# Shaping a nanobody against a SirA-like protein

The starting design is a nanobody that sits against helices and an adjoining loop of its target, a putative SirA-like protein from bacteria. All structures and binding effects here are inferred by computation, not observed.

Target sequence: MTAQTLDVIGLKCPLPILRAKKALAQMQADEVLTVLATDHGAPDDFAAFCRQTGHVLLESSVREDGVFQLVVKHK

Starting nanobody: QLQLVESGGGLVQAGGSLRLSCTASGSTVVMGWFRQGPGKEREFVASIFTSDSMTYYVDSVKGRFTISRDNAKNTLYLQMNSLKSEDTAVYYCAAVTSVDDDEYQHWGKGTRVTVSS

The predicted pose of the binder on its target:
Amino acid sequence: MTAQTLDVIGLKCPLPILRAKKALAQMQADEVLTVLATDHGAPDDFAAFCRQTGHVLLESSVREDGVFQLVVKHK
Amino acid sequence: QLQLVESGGGLVQAGGSLRLSCTASGSTVVMGWFRQGPGKEREFVASIFTSDSMTYYVDSVKGRFTISRDNAKNTLYLQMNSLKSEDTAVYYCAAVTSVDDDEYQHWGKGTRVTVSS
Repeated sequence: MTAQTLDVIGLKCPLPILRAKKALAQMQADEVLTVLATDHGAPDDFAAFCRQTGHVLLESSVREDGVFQLVVKHK
Repeated sequence: QLQLVESGGGLVQAGGSLRLSCTASGSTVVMGWFRQGPGKEREFVASIFTSDSMTYYVDSVKGRFTISRDNAKNTLYLQMNSLKSEDTAVYYCAAVTSVDDDEYQHWGKGTRVTVSS
């Protein structure tokens, strides 16, 4: 199982999704991408993204420093 | 140089509708609408991906505004329904041309929308 981290702290909608699309396109099935974001819309955006693409949103949480952590498993 | 030209702004009564247009002179990966109300900072309104037409909206406009794009005309639209006075702003078309950009790099000059009660 290969895990990658994508730092999109500071990026505004929909740039976190744009970067995640790029990263996932270079990944294999069942690999995991951890996304770090601060845009307040990111949790909802990633939920919608995973529903539409078939990727699996394994985690949507907020760290104690306020950074959203979104864990996406490639389909 | 990417050019973005907005049109369609105007004066409308609360509850009314307007459609904004933005024509782009070149290729984009994301297009979107931002707005700036009196005394406020510019805020995100809606965006659309060029490749798959996925759309994203700020919560305050969901169900009232629809973003769309005509690929043949390279034109972005924003259909604004059920307008409220808080929607009064200058609306800006914006674009991202590279997946590596950290922000919207291309902006139109804006088109003014005034919603009167």

Numbering runs sequentially along each chain, without an antibody scheme. The binder's Phe49 and Tyr56 cover a largely nonpolar patch around target Pro14, Ile17 and Leu18, with binder Val30 and Tyr104 also touching Pro14. Nearby, binder Asp52, Asp100 and Asp102 form salt bridges with target Lys21, Lys22 and Arg19, respectively.

This design is our first baseline. Edits carry forward only when a design outranks the baseline and replaces it.

## The long loop and the helical face

Problem: What happens if we change serine 98 to valine, valine 99 to tyrosine, aspartate 100 to glutamine and aspartate 102 to tryptophan?

Solution: The design ranks lower and cannot be placed reliably on the target. The edits remove the acids that pair with target Lys22 and Arg19 and add two large rings to the binder's long loop. Either lost charge or added bulk could be responsible.

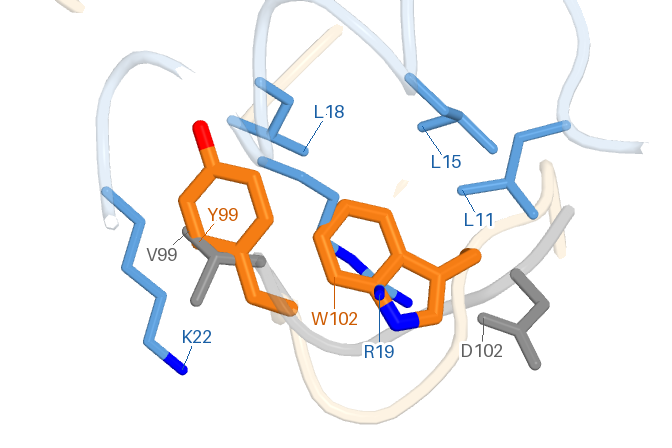
Aspartate 102 to tryptophan and valine 99 to tyrosine, overlaid on the baseline pose near target Leu18 and Arg19, with old side chains gray, new ones orange and target residues blue. In every panel, a dashed line is a polar contact in that particular model; some don't hold up in repeat predictions, and the text doesn't count them.

Problem: How does a design fare with valine 29 to isoleucine, methionine 54 to glutamate, valine 96 to isoleucine and glutamate 103 to glycine?

Solution: It ranks about level, so the baseline stays. Binder Glu54 keeps methionine's contacts with target Phe49 and Gln52 and adds a salt bridge to Lys21, while binder Ile96 trades target Leu15 for Pro14 and Leu18. Contacts with target Leu11 and the Cys13 backbone are lost, so gains and losses may cancel.

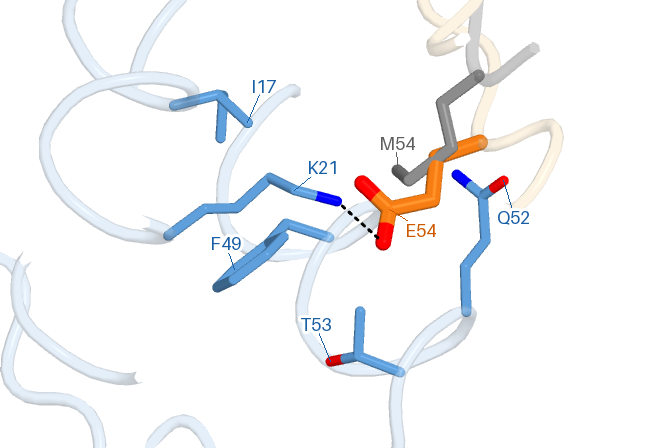
Methionine 54 to glutamate, beside target Lys21, Phe49 and Gln52.

Problem: What follows from phenylalanine 49 to aspartate, methionine 54 to asparagine, valine 99 to histidine and aspartate 100 to tryptophan?

Solution: The calculation disfavors this design and finds no dependable pose. Binder Phe49 ordinarily lies against target Pro14, Ile17, Leu18 and Lys21. A small acid probably suits that mostly greasy surface poorly, though the other edits may contribute.

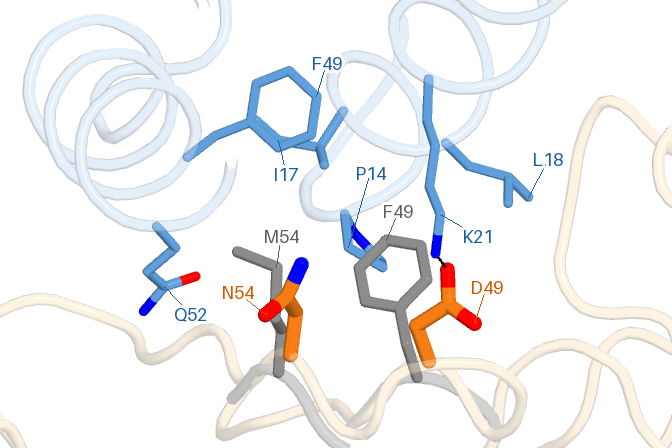
Phenylalanine 49 to aspartate and methionine 54 to asparagine, near target Ile17, Leu18 and Gln52.

Problem: What about valine 29 to isoleucine with aspartate 102 to leucine?

Solution: Predicted affinity is essentially unchanged, and neither edit is kept. Binder Leu102 still touches target Leu11 but cannot form aspartate's salt bridge with Arg19, which suggests that this bridge is dispensable.

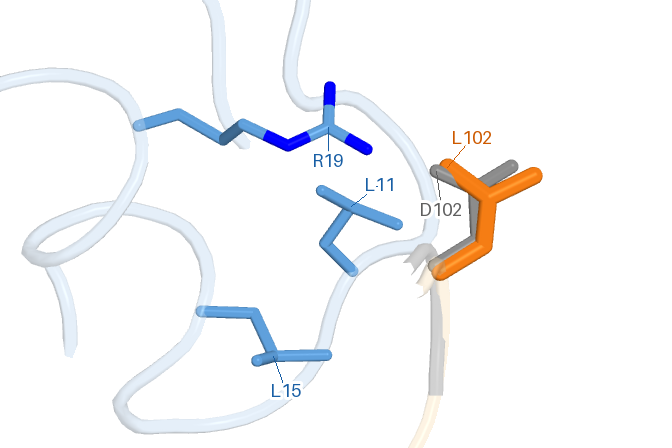
Aspartate 102 to leucine, beside target Leu11, Leu15 and Arg19.

## Around the target's Pro14

Problem: Does changing tyrosine 104 to phenylalanine matter?

Solution: Yes, the design ranks higher and becomes the baseline. The ring stays against target Pro14 but loses its hydrogen bond to the Cys13 backbone, while binder Val30 gains contact with target Leu18. A hydroxyl must shed water to enter an interface, and this bond may not repay that cost.

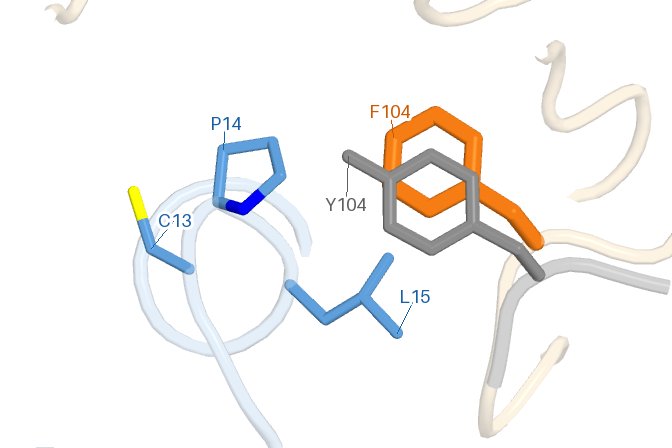
Tyrosine 104 to phenylalanine, beside target Cys13, Pro14 and Leu15.

Problem: What do you expect from valine 30 to isoleucine with tyrosine 56 to phenylalanine?

Solution: Predicted affinity increases greatly, and both edits join the baseline. Binder Ile30 reaches target Pro14 as well as Leu18, and binder Phe56 adds Pro14 to its contacts with target Ile17 and Asp45. Fuller nonpolar coverage of the proline is a plausible reason, but the two contributions cannot be separated.

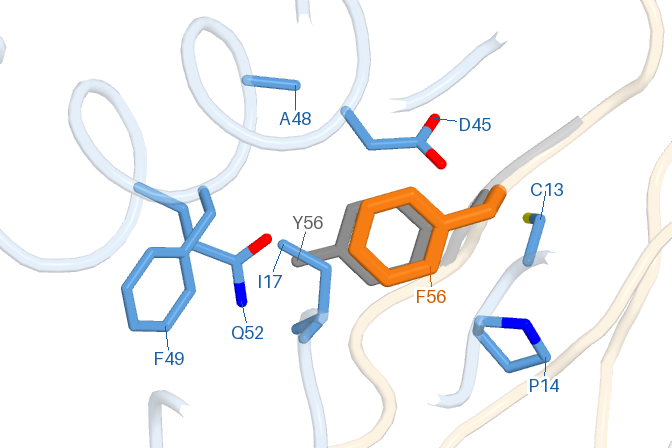
Tyrosine 56 to phenylalanine, among target Pro14, Ile17 and Asp45.

Problem: Where do serine 53 to glycine, phenylalanine 56 to tyrosine, serine 98 to aspartate and aspartate 102 to glutamate take us?

Solution: The design ranks far lower. The contacts offer little explanation: binder Tyr56 keeps the ring's partners and adds target Cys13, while binder Glu102 preserves the bridge to target Arg19. The restored hydroxyl is one suspect.

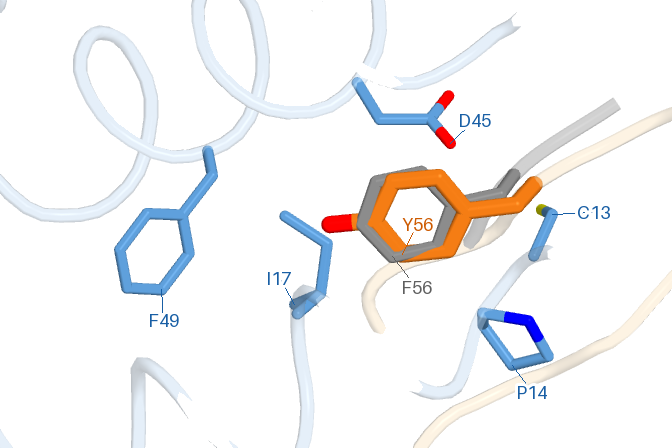
Phenylalanine 56 to tyrosine, among target Cys13, Pro14, Ile17 and Asp45.

Problem: What comes of phenylalanine 49 to methionine, serine 98 to isoleucine, aspartate 100 to tyrosine and glutamate 103 to leucine?

Solution: The result is far inferior by the score, and its placement is uncertain. Flexible methionine may be a poor substitute for a flat ring over target Pro14, Ile17 and Leu18. The binder also gives up the acid that pairs with target Lys22.

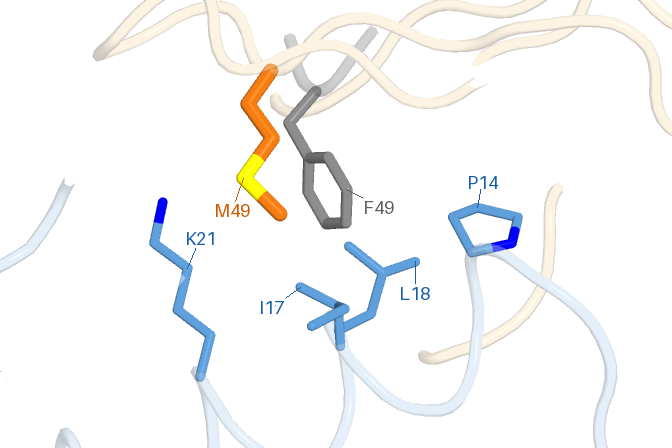
Phenylalanine 49 to methionine, near target Pro14, Ile17, Leu18 and Lys21.

Problem: And if the only edit is phenylalanine 49 to tyrosine?

Solution: Predicted affinity decreases sharply. Binder Tyr49 forms hydrogen bonds to the backbone of target Pro14 and Leu18 and still lies against Ile17, Leu18 and Lys21, but its packing on Pro14 is gone. Accommodating the hydroxyl apparently costs more than the new bonds return.

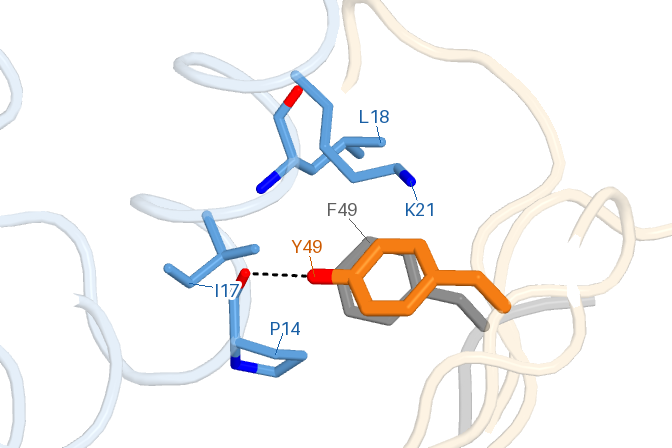
Phenylalanine 49 to tyrosine, beside target Pro14, Ile17, Leu18 and Lys21.

Problem: How does the calculation judge isoleucine 30 to asparagine, phenylalanine 56 to proline, aspartate 101 to asparagine and glutamate 103 to proline?

Solution: It strongly disfavors them, and no trustworthy arrangement emerges. Two hydrophobic side chains that cover target Pro14 are replaced at once, and the prolines may also distort the binder's backbone.

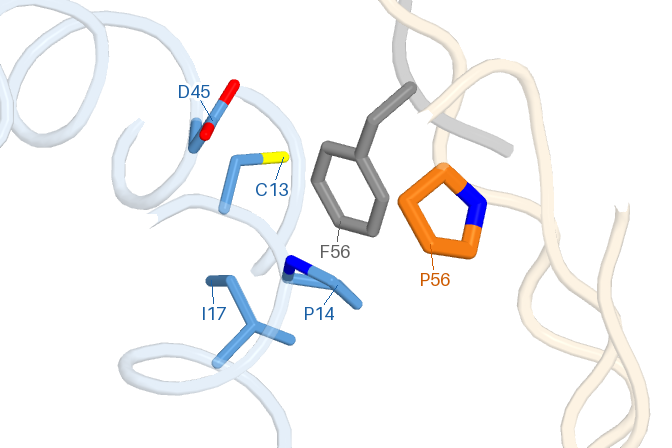
Phenylalanine 56 to proline, near target Cys13, Pro14, Ile17 and Asp45.

## The charged rim and the neighboring rings

Problem: What is the effect of valine 29 to isoleucine, serine 51 to aspartate, serine 53 to glycine and aspartate 102 to lysine?

Solution: This design is superior by the score, and all four edits carry forward. Where serine only grazes target Lys21, binder Asp51 forms a salt bridge with it. Binder Lys102 keeps target Leu11 but gives up the Arg19 bridge, and contacts at binder positions 29 and 53 are unchanged. The new charge pair is a likely contributor, although it is not tested alone.

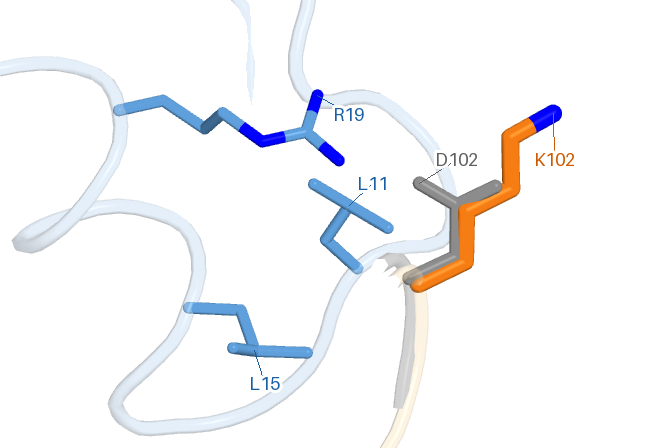
Aspartate 102 to lysine, beside target Leu11, Leu15 and Arg19.

Problem: What if we change aspartate 100 to glutamate and phenylalanine 104 to tryptophan?

Solution: The design ranks lower. Binder Glu100 keeps the backbone hydrogen bond to target Arg19 and adds a salt bridge to Lys22. Binder Trp104 still meets target Pro14, but binder Lys102 leaves target Leu11. The larger side chains may shift the loop.

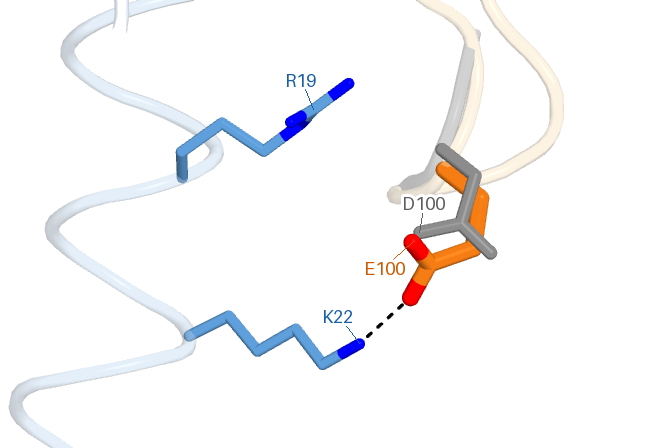
Aspartate 100 to glutamate, beside target Arg19 and Lys22.

Problem: How do aspartate 51 to serine and phenylalanine 56 to tyrosine compare with the baseline?

Solution: Together they rank far below it. Binder position 51 loses its bridge to target Lys21, and the ring at 56 loses target Pro14. Binder Ile29 and Val96 also part from target Leu18 and Leu15, so both charge pairing and packing appear to suffer.

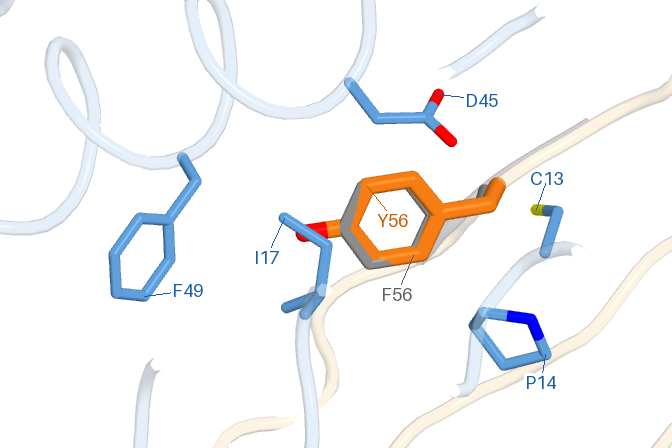
Phenylalanine 56 to tyrosine, with target Cys13, Pro14, Ile17 and Asp45.

Problem: Where would you place isoleucine 30 to valine, methionine 54 to glutamate, phenylalanine 56 to tyrosine and phenylalanine 104 to tyrosine?

Solution: Predicted affinity decreases greatly. Binder Glu54 gains a bridge to target Lys21, while binder Tyr56 exchanges target Cys13 and Pro14 for Ala48 and Phe49. Undoing three retained edits around the proline probably outweighs the added contacts.

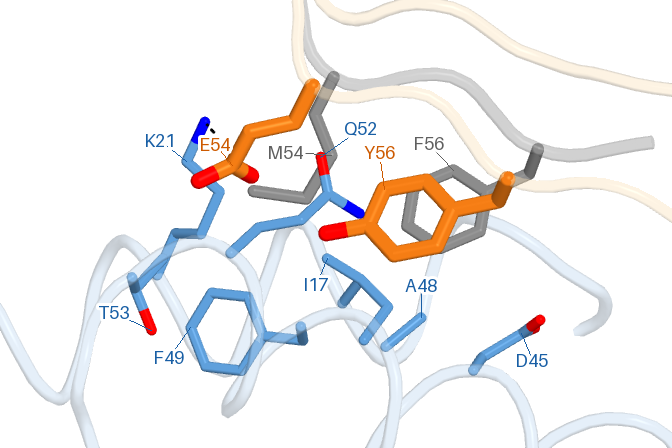
Phenylalanine 56 to tyrosine and methionine 54 to glutamate, near target Ile17, Lys21, Asp45 and Phe49.

Problem: What does phenylalanine 104 to tryptophan do by itself?

Solution: It is disfavored by the calculation. Tryptophan keeps the contact with target Pro14 and adds a hydrogen bond to the Cys13 backbone, like the original tyrosine. Both rank below phenylalanine, suggesting that a smaller, wholly nonpolar ring fits this site better.

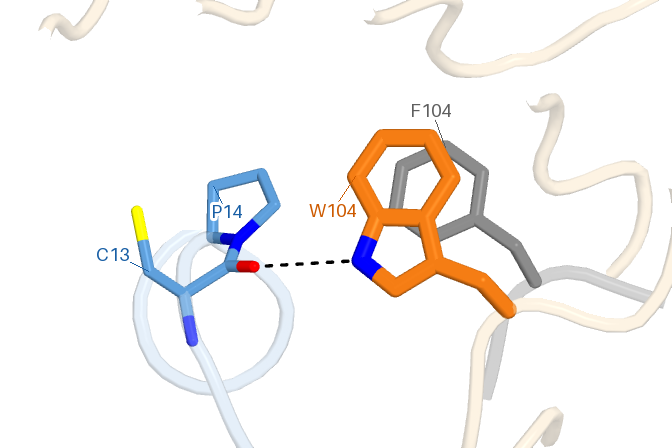
Phenylalanine 104 to tryptophan, beside target Cys13 and Pro14.

Problem: What results from isoleucine 29 to tyrosine, phenylalanine 56 to histidine, aspartate 100 to tryptophan and phenylalanine 104 to glycine?

Solution: The design is far inferior by the score and has no convincing bound position. One ring against target Pro14 disappears and another becomes polar, which plausibly undermines the hydrophobic cluster. Bulk at binder positions 29 and 100 may add to the difficulty.

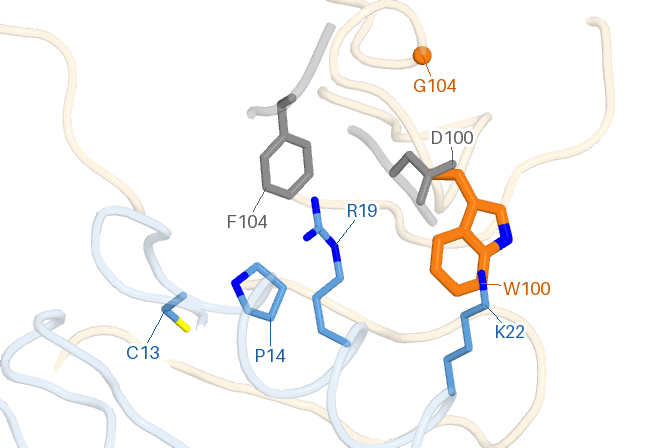
Aspartate 100 to tryptophan and phenylalanine 104 to glycine, overlaid on the baseline pose near target Cys13, Pro14, Arg19 and Lys22.

## Along the helix from Ile17 to Lys22

Problem: How does the design respond to aspartate 52 to lysine with serine 98 to valine?

Solution: It ranks far lower. Binder position 52 loses its salt bridge to target Lys21 and merely brushes target Gln52. Binder Asp101 gains a bridge to target Lys22, but binder Ile29, Val96 and Val99 each lose a contact. Repulsion between the lysines may unsettle the wider interface.

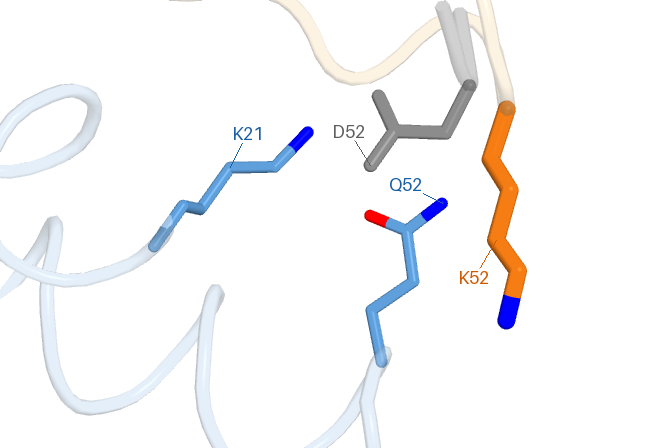
Aspartate 52 to lysine, near target Lys21 and Gln52.

Problem: What about phenylalanine 56 to tyrosine with aspartate 101 to asparagine?

Solution: Predicted affinity decreases. Both positions keep their target partners, so the contacts do not explain it. Every design that restores binder Tyr56 ranks lower, which points toward the hydroxyl, although another edit always accompanies it.

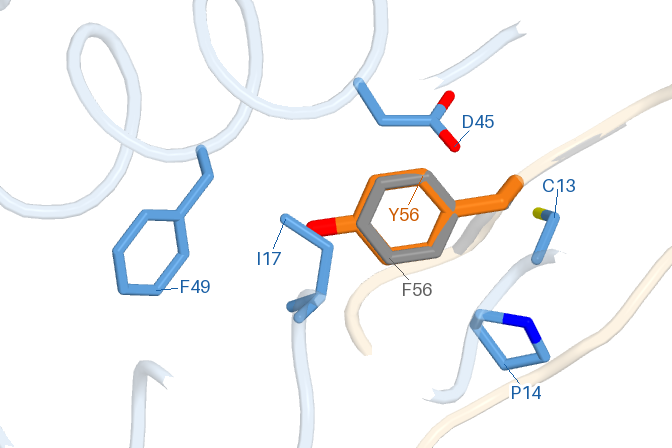
Phenylalanine 56 to tyrosine, beside target Cys13, Pro14, Ile17 and Asp45.

Problem: What happens with serine 47 to isoleucine and valine 99 to aspartate?

Solution: The calculation strongly disfavors the pair. Binder Asp99 retains target Arg19 and Lys22 but loses valine's packing against Leu18. Binder Ile47 touches target Pro14 as serine does, yet binder Phe49, Phe56 and Val96 lose target Pro14, Cys13 and Leu15, respectively. Crowding near the proline and a charge beside the leucine are both plausible causes.

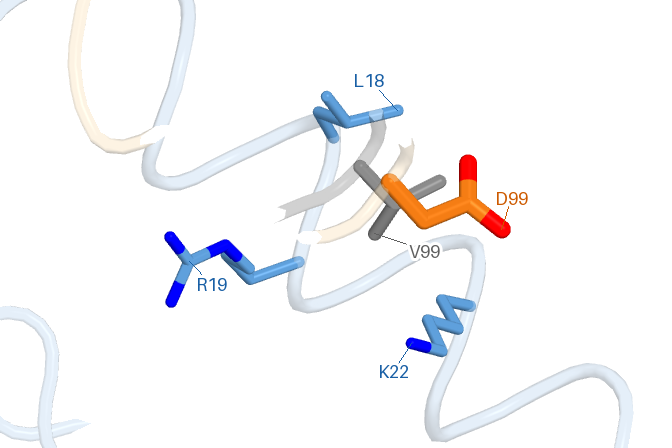
Valine 99 to aspartate, beside target Leu18, Arg19 and Lys22.

## The whole interface

The best design overall is the baseline we now hold. It carries valine 29 to isoleucine, valine 30 to isoleucine, serine 51 to aspartate, serine 53 to glycine, tyrosine 56 to phenylalanine, aspartate 102 to lysine and tyrosine 104 to phenylalanine. It ranks far above the start, and its interface is predicted with moderate confidence.

Final nanobody: QLQLVESGGGLVQAGGSLRLSCTASGSTIIMGWFRQGPGKEREFVASIFTDDGMTFYVDSVKGRFTISRDNAKNTLYLQMNSLKSEDTAVYYCAAVTSVDDKEFQHWGKGTRVTVSS

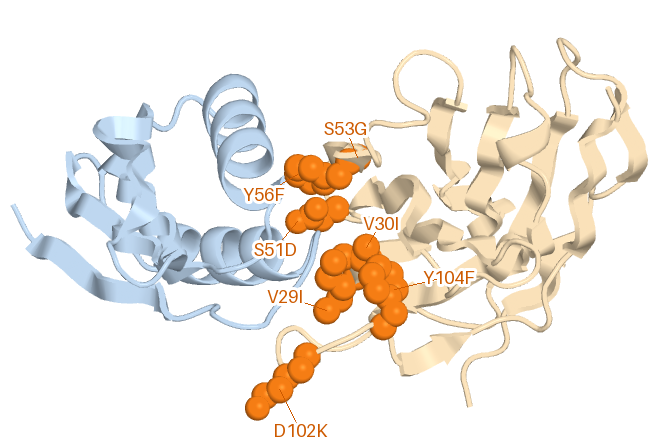
The final complex, with the target pale blue, the binder pale orange and side chains that differ from the start as orange spheres.

What does this target want from a binder? The predictions favor nonpolar cover over its Pro14, Ile17 and Leu18, supplied by phenylalanines at binder positions 49, 56 and 104 and by aliphatic side chains at 30 and 99. The evidence is cleanest at 49 and 104, where edits are tested singly.

At the rim, they favor acids at binder positions 51 and 52, facing target Lys21. Binder residues 99 to 101 meet target Arg19 through backbone hydrogen bonds, while position 102 appears not to need an acid.

The predictions argue against tyrosine at any of the three phenylalanine sites and against tryptophan at 104. With less certainty, they also disfavor bulk at binder position 47, a positive charge at 52 and an acid at 99. Near the target's proline, they favor a well-fitted nonpolar ring over one that offers an extra hydrogen bond.